# Shaping a nanobody against ribosomal protein bS20

The target was bS20, a protein of the small ribosomal subunit, from the Terrabacteria group. Its largely helical binding site combined an acidic stretch, a hydrophobic patch and exposed backbone around a short loop.

Target sequence: MANIKSQKKRNITNAKAHERNKAVRSEMKQRTKTALNSGDEADVQAAIKRIDTAAQKGIIHKNAAARKKSRLMKQVNAAS

Starting nanobody: EVQLVESGGGVVQPGGSLRLSCAASGFSVRNAFMYWYRQAAGIERELIASISINGNTKYVDSVKGRFTISRDNSENTMYLQMNSLRAEDTGLYYCTAHVFYISPGSVRTEDYWGQGTLVTVSS

Modelled complex:
């Protein structure tokens, strides 16, 4: 028989993870847009850091992170 | 093996022009952030011009309107066109490249430097 208190704690933790994951994805999107608009090395570095942070936290798989970074570099190049 | 080889330096009179070249091998210049630095005797090396991956250029105030950074992706070479040269432009000119190497879960950034080419502006 499942422990009601333990089950409730897991549900709260899942909701917190969902909100954190949403914030991380939103920041990745914003940093990517900034890098595409400016083309500056610092902005590209910041976008890459957010992508790698998402992979570290398990929000995206490391292979997905590699694809996102490669696509970012191609998109920054093509924006010229 | 990555190499950056500067050329085009020399002796020129004030008001003259020179075109510096930075030939790259081991990476594509279209995928790098590239820079020109110069170093006069007794002074710290200073950044003077940059070109980003998307082709955006930036210059320090002392060279704006006189120097033009560019790159030729087909020649894998970056250039610095220097016009209206002044005595204070005398120095050793370096090119550098910041190259990103992407892997799953990580990124490695490498900074490469050339050996420099000497520019002397004298009467």

Nothing was measured in a lab: every structure and outcome came from a computational prediction.

At the start, the binder's Phe33, Tyr35, Lys58 and His98 gathered around the target's acidic Asp40 and Glu41. The binder's third binding loop, CDR3, covered target Ile48 and Met73, while CDR2 lay against target Ser38 and Val76. This design was the first lead.

## 1. K58N

Owing to K58N, the complex was predicted to weaken. The binder's Lys58, in CDR2, had formed a salt bridge with target Asp40, and with asparagine there no reliable binding pose emerged. A shorter, neutral side chain probably could not replace that charge pairing.

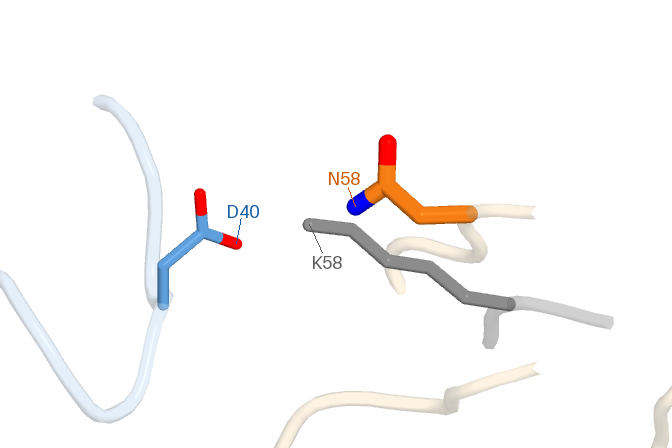
K58N beside target Asp40, with the old side chain gray, the new one orange and the target's residues blue. The close-ups each come from a single predicted structure, whose polar contacts are dashed; the text counts only contacts that most of the models share.

## 2. R30L/G105L

As a result of R30L/G105L, predicted affinity stayed about the same, and the pair was not kept. In CDR1, Arg30 had made a backbone hydrogen bond to target Asn77, whereas leucine found no lasting partner. In CDR3, residue 105 only grazed the target as either glycine or leucine.

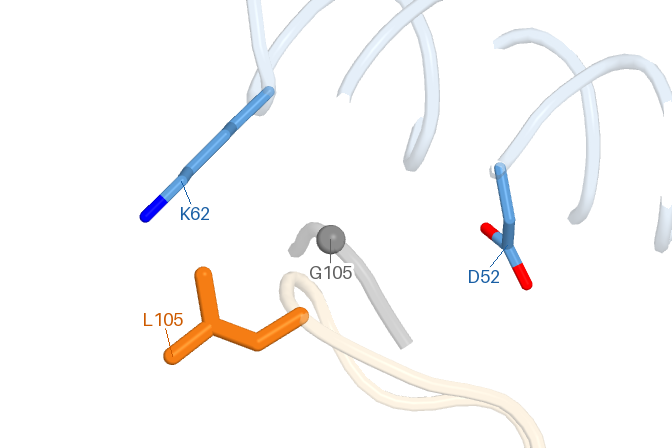
G105L with target Asp52 and Lys62.

## 3. N54V

N54V: a worse binder in the prediction, so the starting design remained the lead. Asn54 in CDR2 had rested against target Val76 and Ser80, and the valine design could not be placed with confidence. A branched, nonpolar side chain may fit poorly at this partly polar edge.

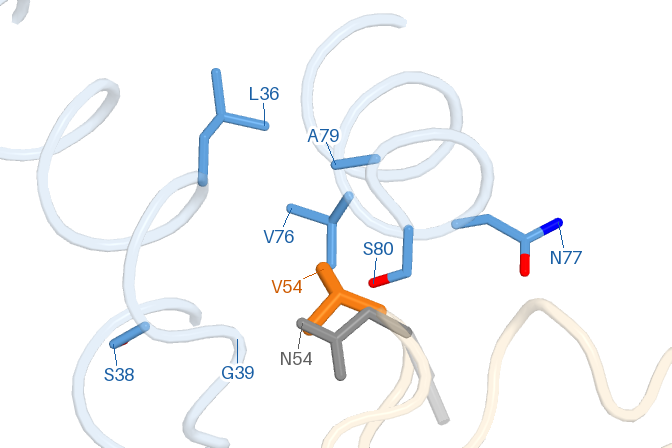
N54V with target Val76, Ser80 and their neighbors.

## 4. N56R

Owing to N56R, the modelled complex strengthened, and this design became the current lead. Asn56 in CDR2 had hydrogen-bonded to the backbone of target Ser38. Arginine bonded to the backbones of both Asn37 and Ser38 and lay against the latter, although binder Ile53 lost contact with target Asn77. Arginine's length and multiple hydrogen-bond donors probably suited these exposed carbonyls.

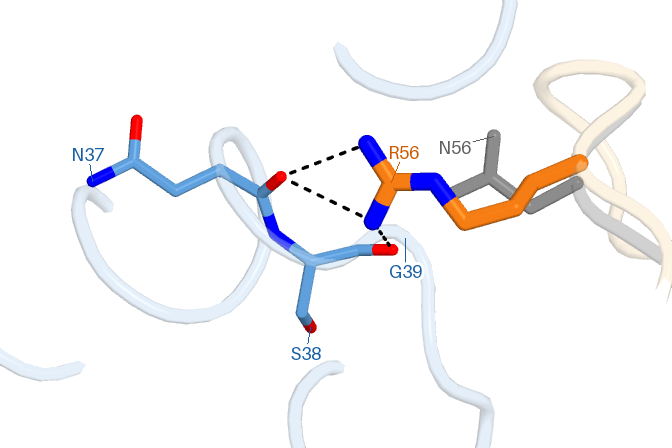
N56R with target Asn37, Ser38 and Gly39.

## 5. F100Y/S106R

As a result of F100Y/S106R, predicted affinity rose, and both CDR3 substitutions were carried forward. Tyr100 kept phenylalanine's packing against target Glu41, Ile48 and Met73 while adding hydrogen bonds to Glu41 and Gln45. Binder residues 103 and 106 lost their backbone bonds to target Lys69, but Val107 gained contact with it. The new hydroxyl was a plausible contributor, though neither substitution was tested alone.

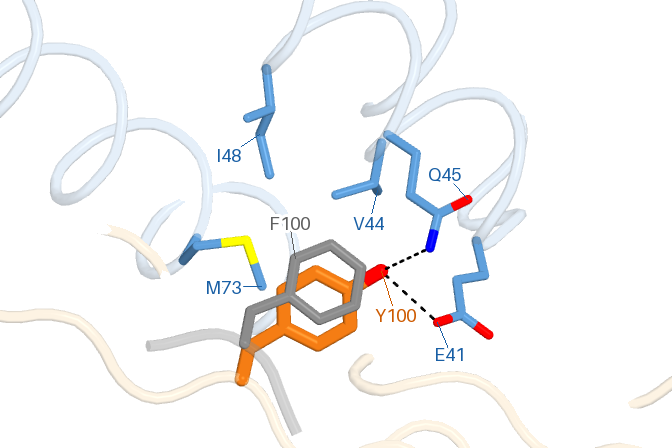
F100Y among target Glu41, Val44, Gln45, Ile48 and Met73.

## 6. F33Y/H98T

F33Y/H98T: a far worse predicted binder than the current lead. Phe33 in CDR1 had touched target Glu41 and Val44, and His98 in CDR3 had hydrogen-bonded to the same glutamate. Changing both left no dependable pose, and this design alone could not separate their effects.

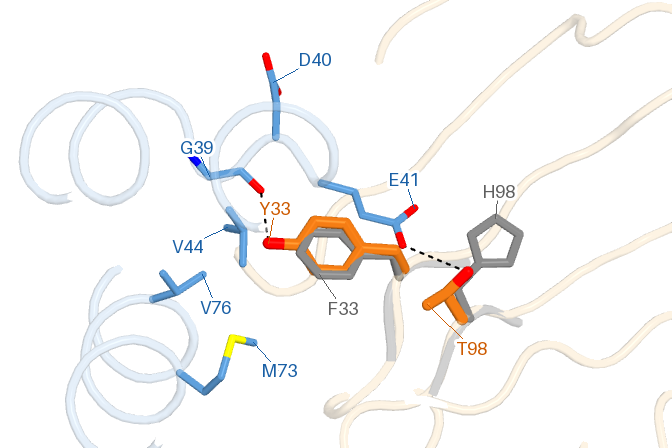
F33Y/H98T with target Asp40, Glu41, Val44 and nearby residues.

## 7. T109F

Owing to T109F, the complex was computed to weaken, and the lead stood. Thr109 in CDR3 had no consistent target contact, whereas phenylalanine reached target Gln45 and Ile48. That added packing looked favorable, so the contacts did not explain the result.

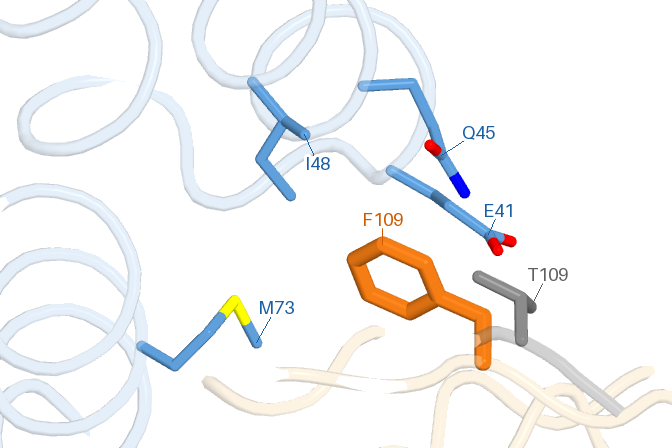
T109F with target Glu41, Gln45, Ile48 and Met73.

## 8. N54T/G105W

As a result of N54T/G105W, predicted affinity fell, and both were dropped. The binder's Thr54 still touched target Ser80 and added Gly39, while Trp105 merely brushed target Lys62. Binder Arg30 lost its bond to target Asn77. Threonine branches near the backbone, as valine does, so position 54 may disfavor that shape, but the tryptophan could also have been responsible.

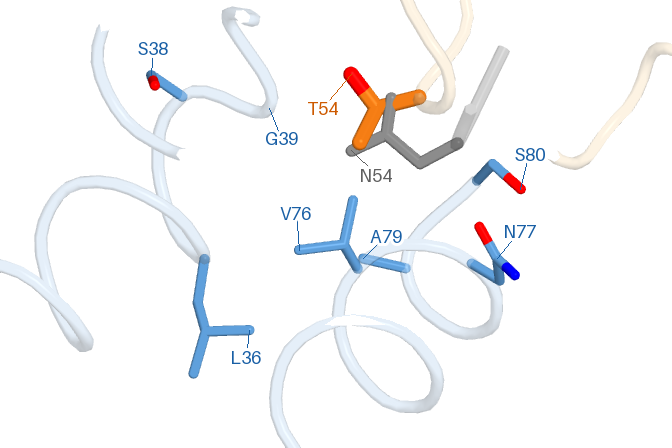
N54T with target Gly39, Ser80 and their neighbors.

## 9. R56Q

R56Q: a worse binder by prediction, so arginine stayed. The binder's Arg56 had hydrogen-bonded to the backbone of target Asn37, whereas glutamine scarcely reached Asn37 or Ser38. Both amides had now fared worse than arginine, suggesting that its reach or charged tip mattered.

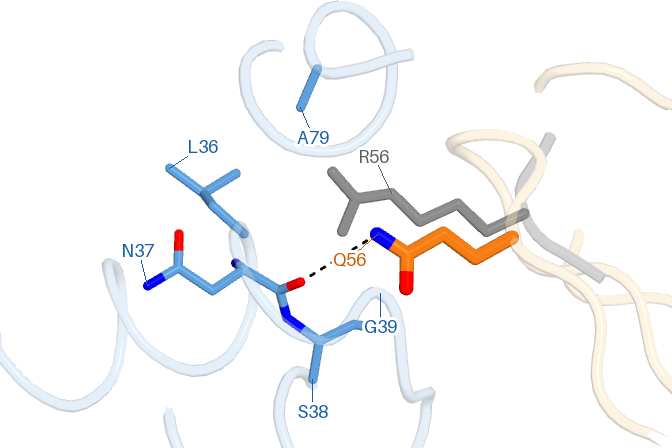
R56Q with target Asn37, Ser38 and surrounding residues.

## 10. H98T

Owing to H98T, the modelled complex weakened greatly, leaving the lead unchanged. The binder's His98 had both packed against and hydrogen-bonded to target Glu41, and the smaller threonine gave no convincing pose. This substitution alone was enough to produce a drop like that of design 6, so the effect of F33Y remained unknown.

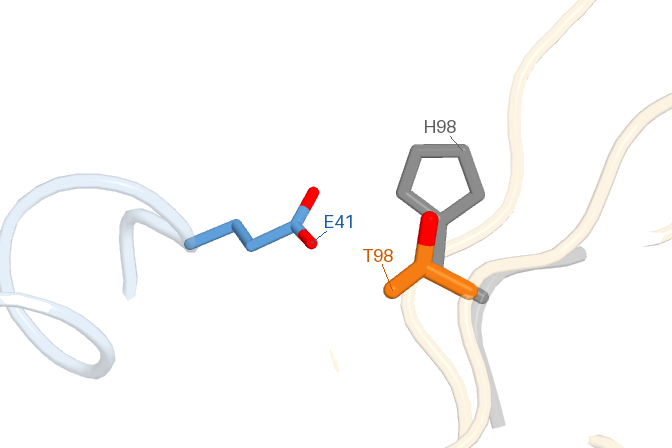
H98T beside target Glu41.

## 11. H98T/T109F

As a result of H98T/T109F, predicted affinity increased, and the pair entered the current lead. The binder's Thr98 kept histidine's hydrogen bond and packing with target Glu41, and the formerly idle position 109 now met target Val44, Gln45, Ile48 and Met73. Binder Tyr100 left target Glu41 to bond with Asn77, and binder Gly105 gained a backbone bond to target Lys69.

Each substitution had been unfavorable alone in this same background. Perhaps the smaller residue at 98 let the new ring settle in, while the ring supplied packing that histidine had provided.

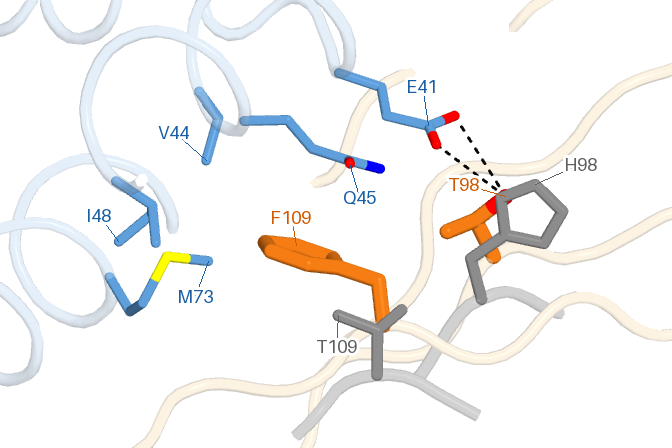
H98T/T109F among target Glu41, Val44, Gln45, Ile48 and Met73.

## 12. F33T

F33T: a much poorer predicted binder, and it was discarded. The binder's Phe33 had spanned target Asp40, Glu41 and Val44, and no reliable pose survived its replacement. Threonine was probably too small to cover the same surface.

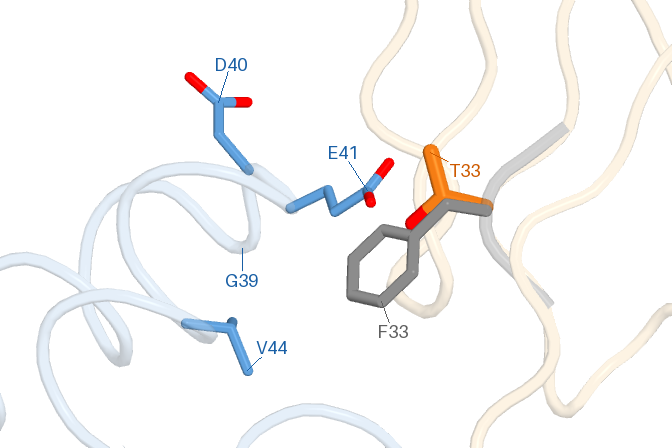
F33T laid onto the earlier design's pose, with target Gly39, Asp40, Glu41 and Val44.

## 13. S52D/F109M

Owing to S52D/F109M, the complex was predicted to weaken sharply, and the lead held. Ser52 in CDR2 had hydrogen-bonded to the backbone of target Gly39, and binder Phe109 had covered the hydrophobic patch. The new design could not be placed confidently. Aspartate may have been repelled by the acidic stretch, or flexible methionine may have packed less well than the ring.

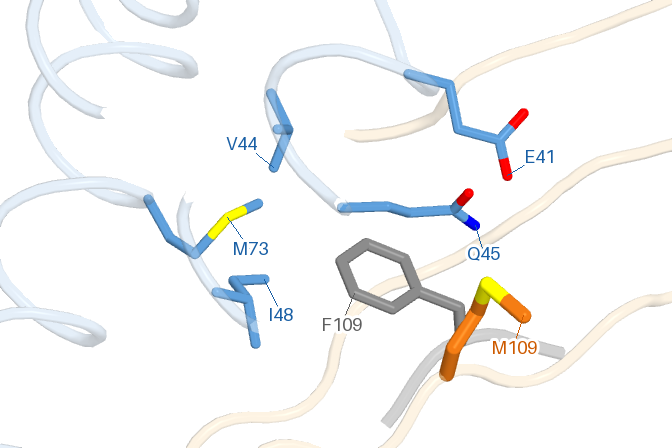
F109M among target Glu41, Val44, Gln45, Ile48 and Met73.

## 14. I53P/R106Y

As a result of I53P/R106Y, computed affinity declined, and neither was kept. Ile53 in CDR2 had contacted target Val76 and Asn77, but proline retained only Val76, and binder Phe109 lost target Val44. Binder residue 106 skimmed target Lys69 before and after. Reduced packing was a possible cause, though the two substitutions were not separated.

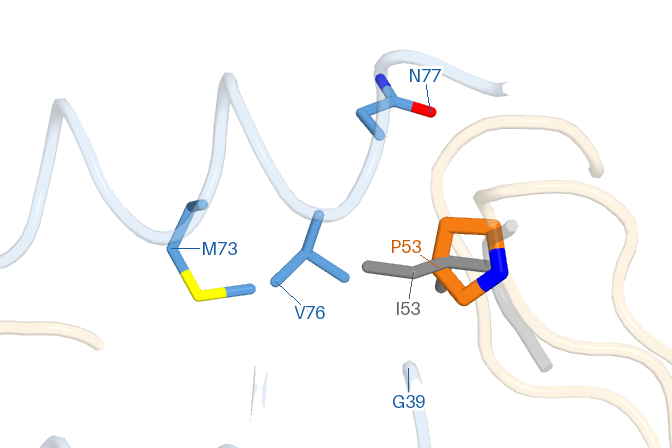
I53P with target Gly39, Met73, Val76 and Asn77.

## 15. P104S/D111R

P104S/D111R: a better predicted binder, which became the current lead. In CDR3, neither proline nor serine at 104 held a steady contact. Asp111 had placed a negative charge near target Glu41, whereas arginine made only glancing contact with it. Relief of repulsion was a likely explanation, although a contribution from the serine could not be excluded.

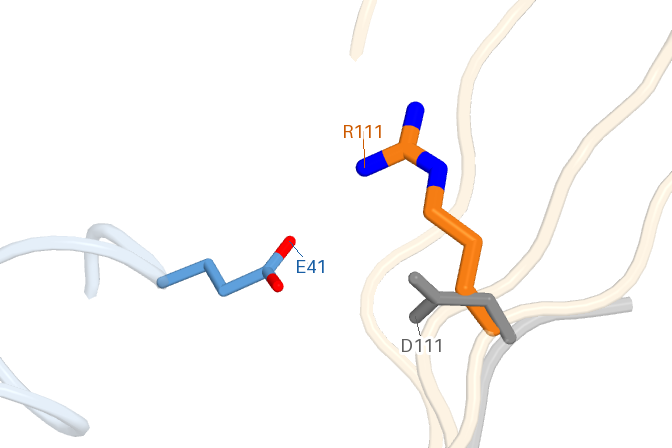
D111R beside target Glu41.

## 16. T98K

Owing to T98K, the modelled complex weakened greatly, so threonine stayed. Lysine replaced threonine's hydrogen bond to target Glu41 with a salt bridge, but binder Phe109 lost contact with target Val44. The long side chain may have crowded the ring, outweighing an attractive charge pair.

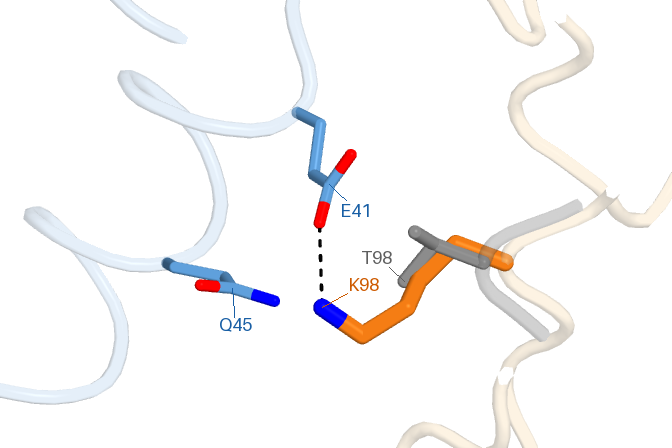
T98K with target Glu41 and Gln45.

## The best design and its lessons

Design 15 was the best overall, carrying N56R/H98T/F100Y/P104S/S106R/T109F/D111R. It was predicted to bind far better than the start, with moderate confidence in its interface.

Final nanobody: EVQLVESGGGVVQPGGSLRLSCAASGFSVRNAFMYWYRQAAGIERELIASISINGRTKYVDSVKGRFTISRDNSENTMYLQMNSLRAEDTGLYYCTATVYYISSGRVRFERYWGQGTLVTVSS

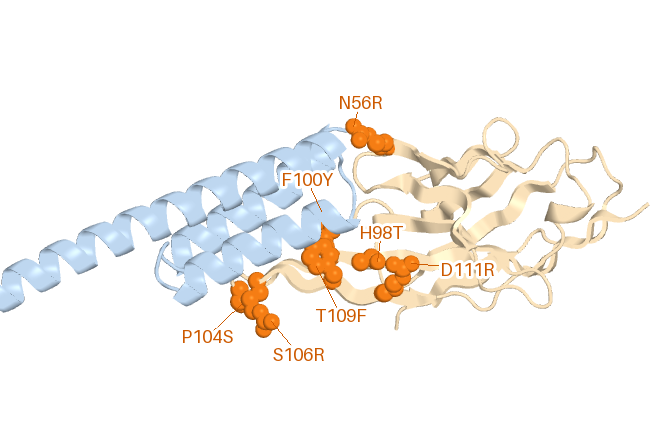
The final complex, with the target pale blue, the binder pale orange and side chains that differ from the start as orange spheres.

Around the target's Asp40 and Glu41, the predictions favored a binder with lysine at 58 for a salt bridge and an aromatic ring at 33 for packing, while Tyr35 and Thr98 supplied hydrogen bonds. The target backbone from Asn37 to Gly39 was met by donors, a long arginine at 56 and a small serine at 52. Over the target's Val44, Ile48 and Met73, the favored binder spread Tyr100, Ile102, Val107 and Phe109. The ring at 109 and the small threonine at 98 helped only as a pair.

The predictions argued against asparagine at binder position 58, a small side chain at 33, shorter amides at 56, valine at 54 and lysine at 98. Less certainly, because the evidence came from paired substitutions, they also discouraged proline at 53 and negative charges at 52 or 111, close to the target's acidic stretch.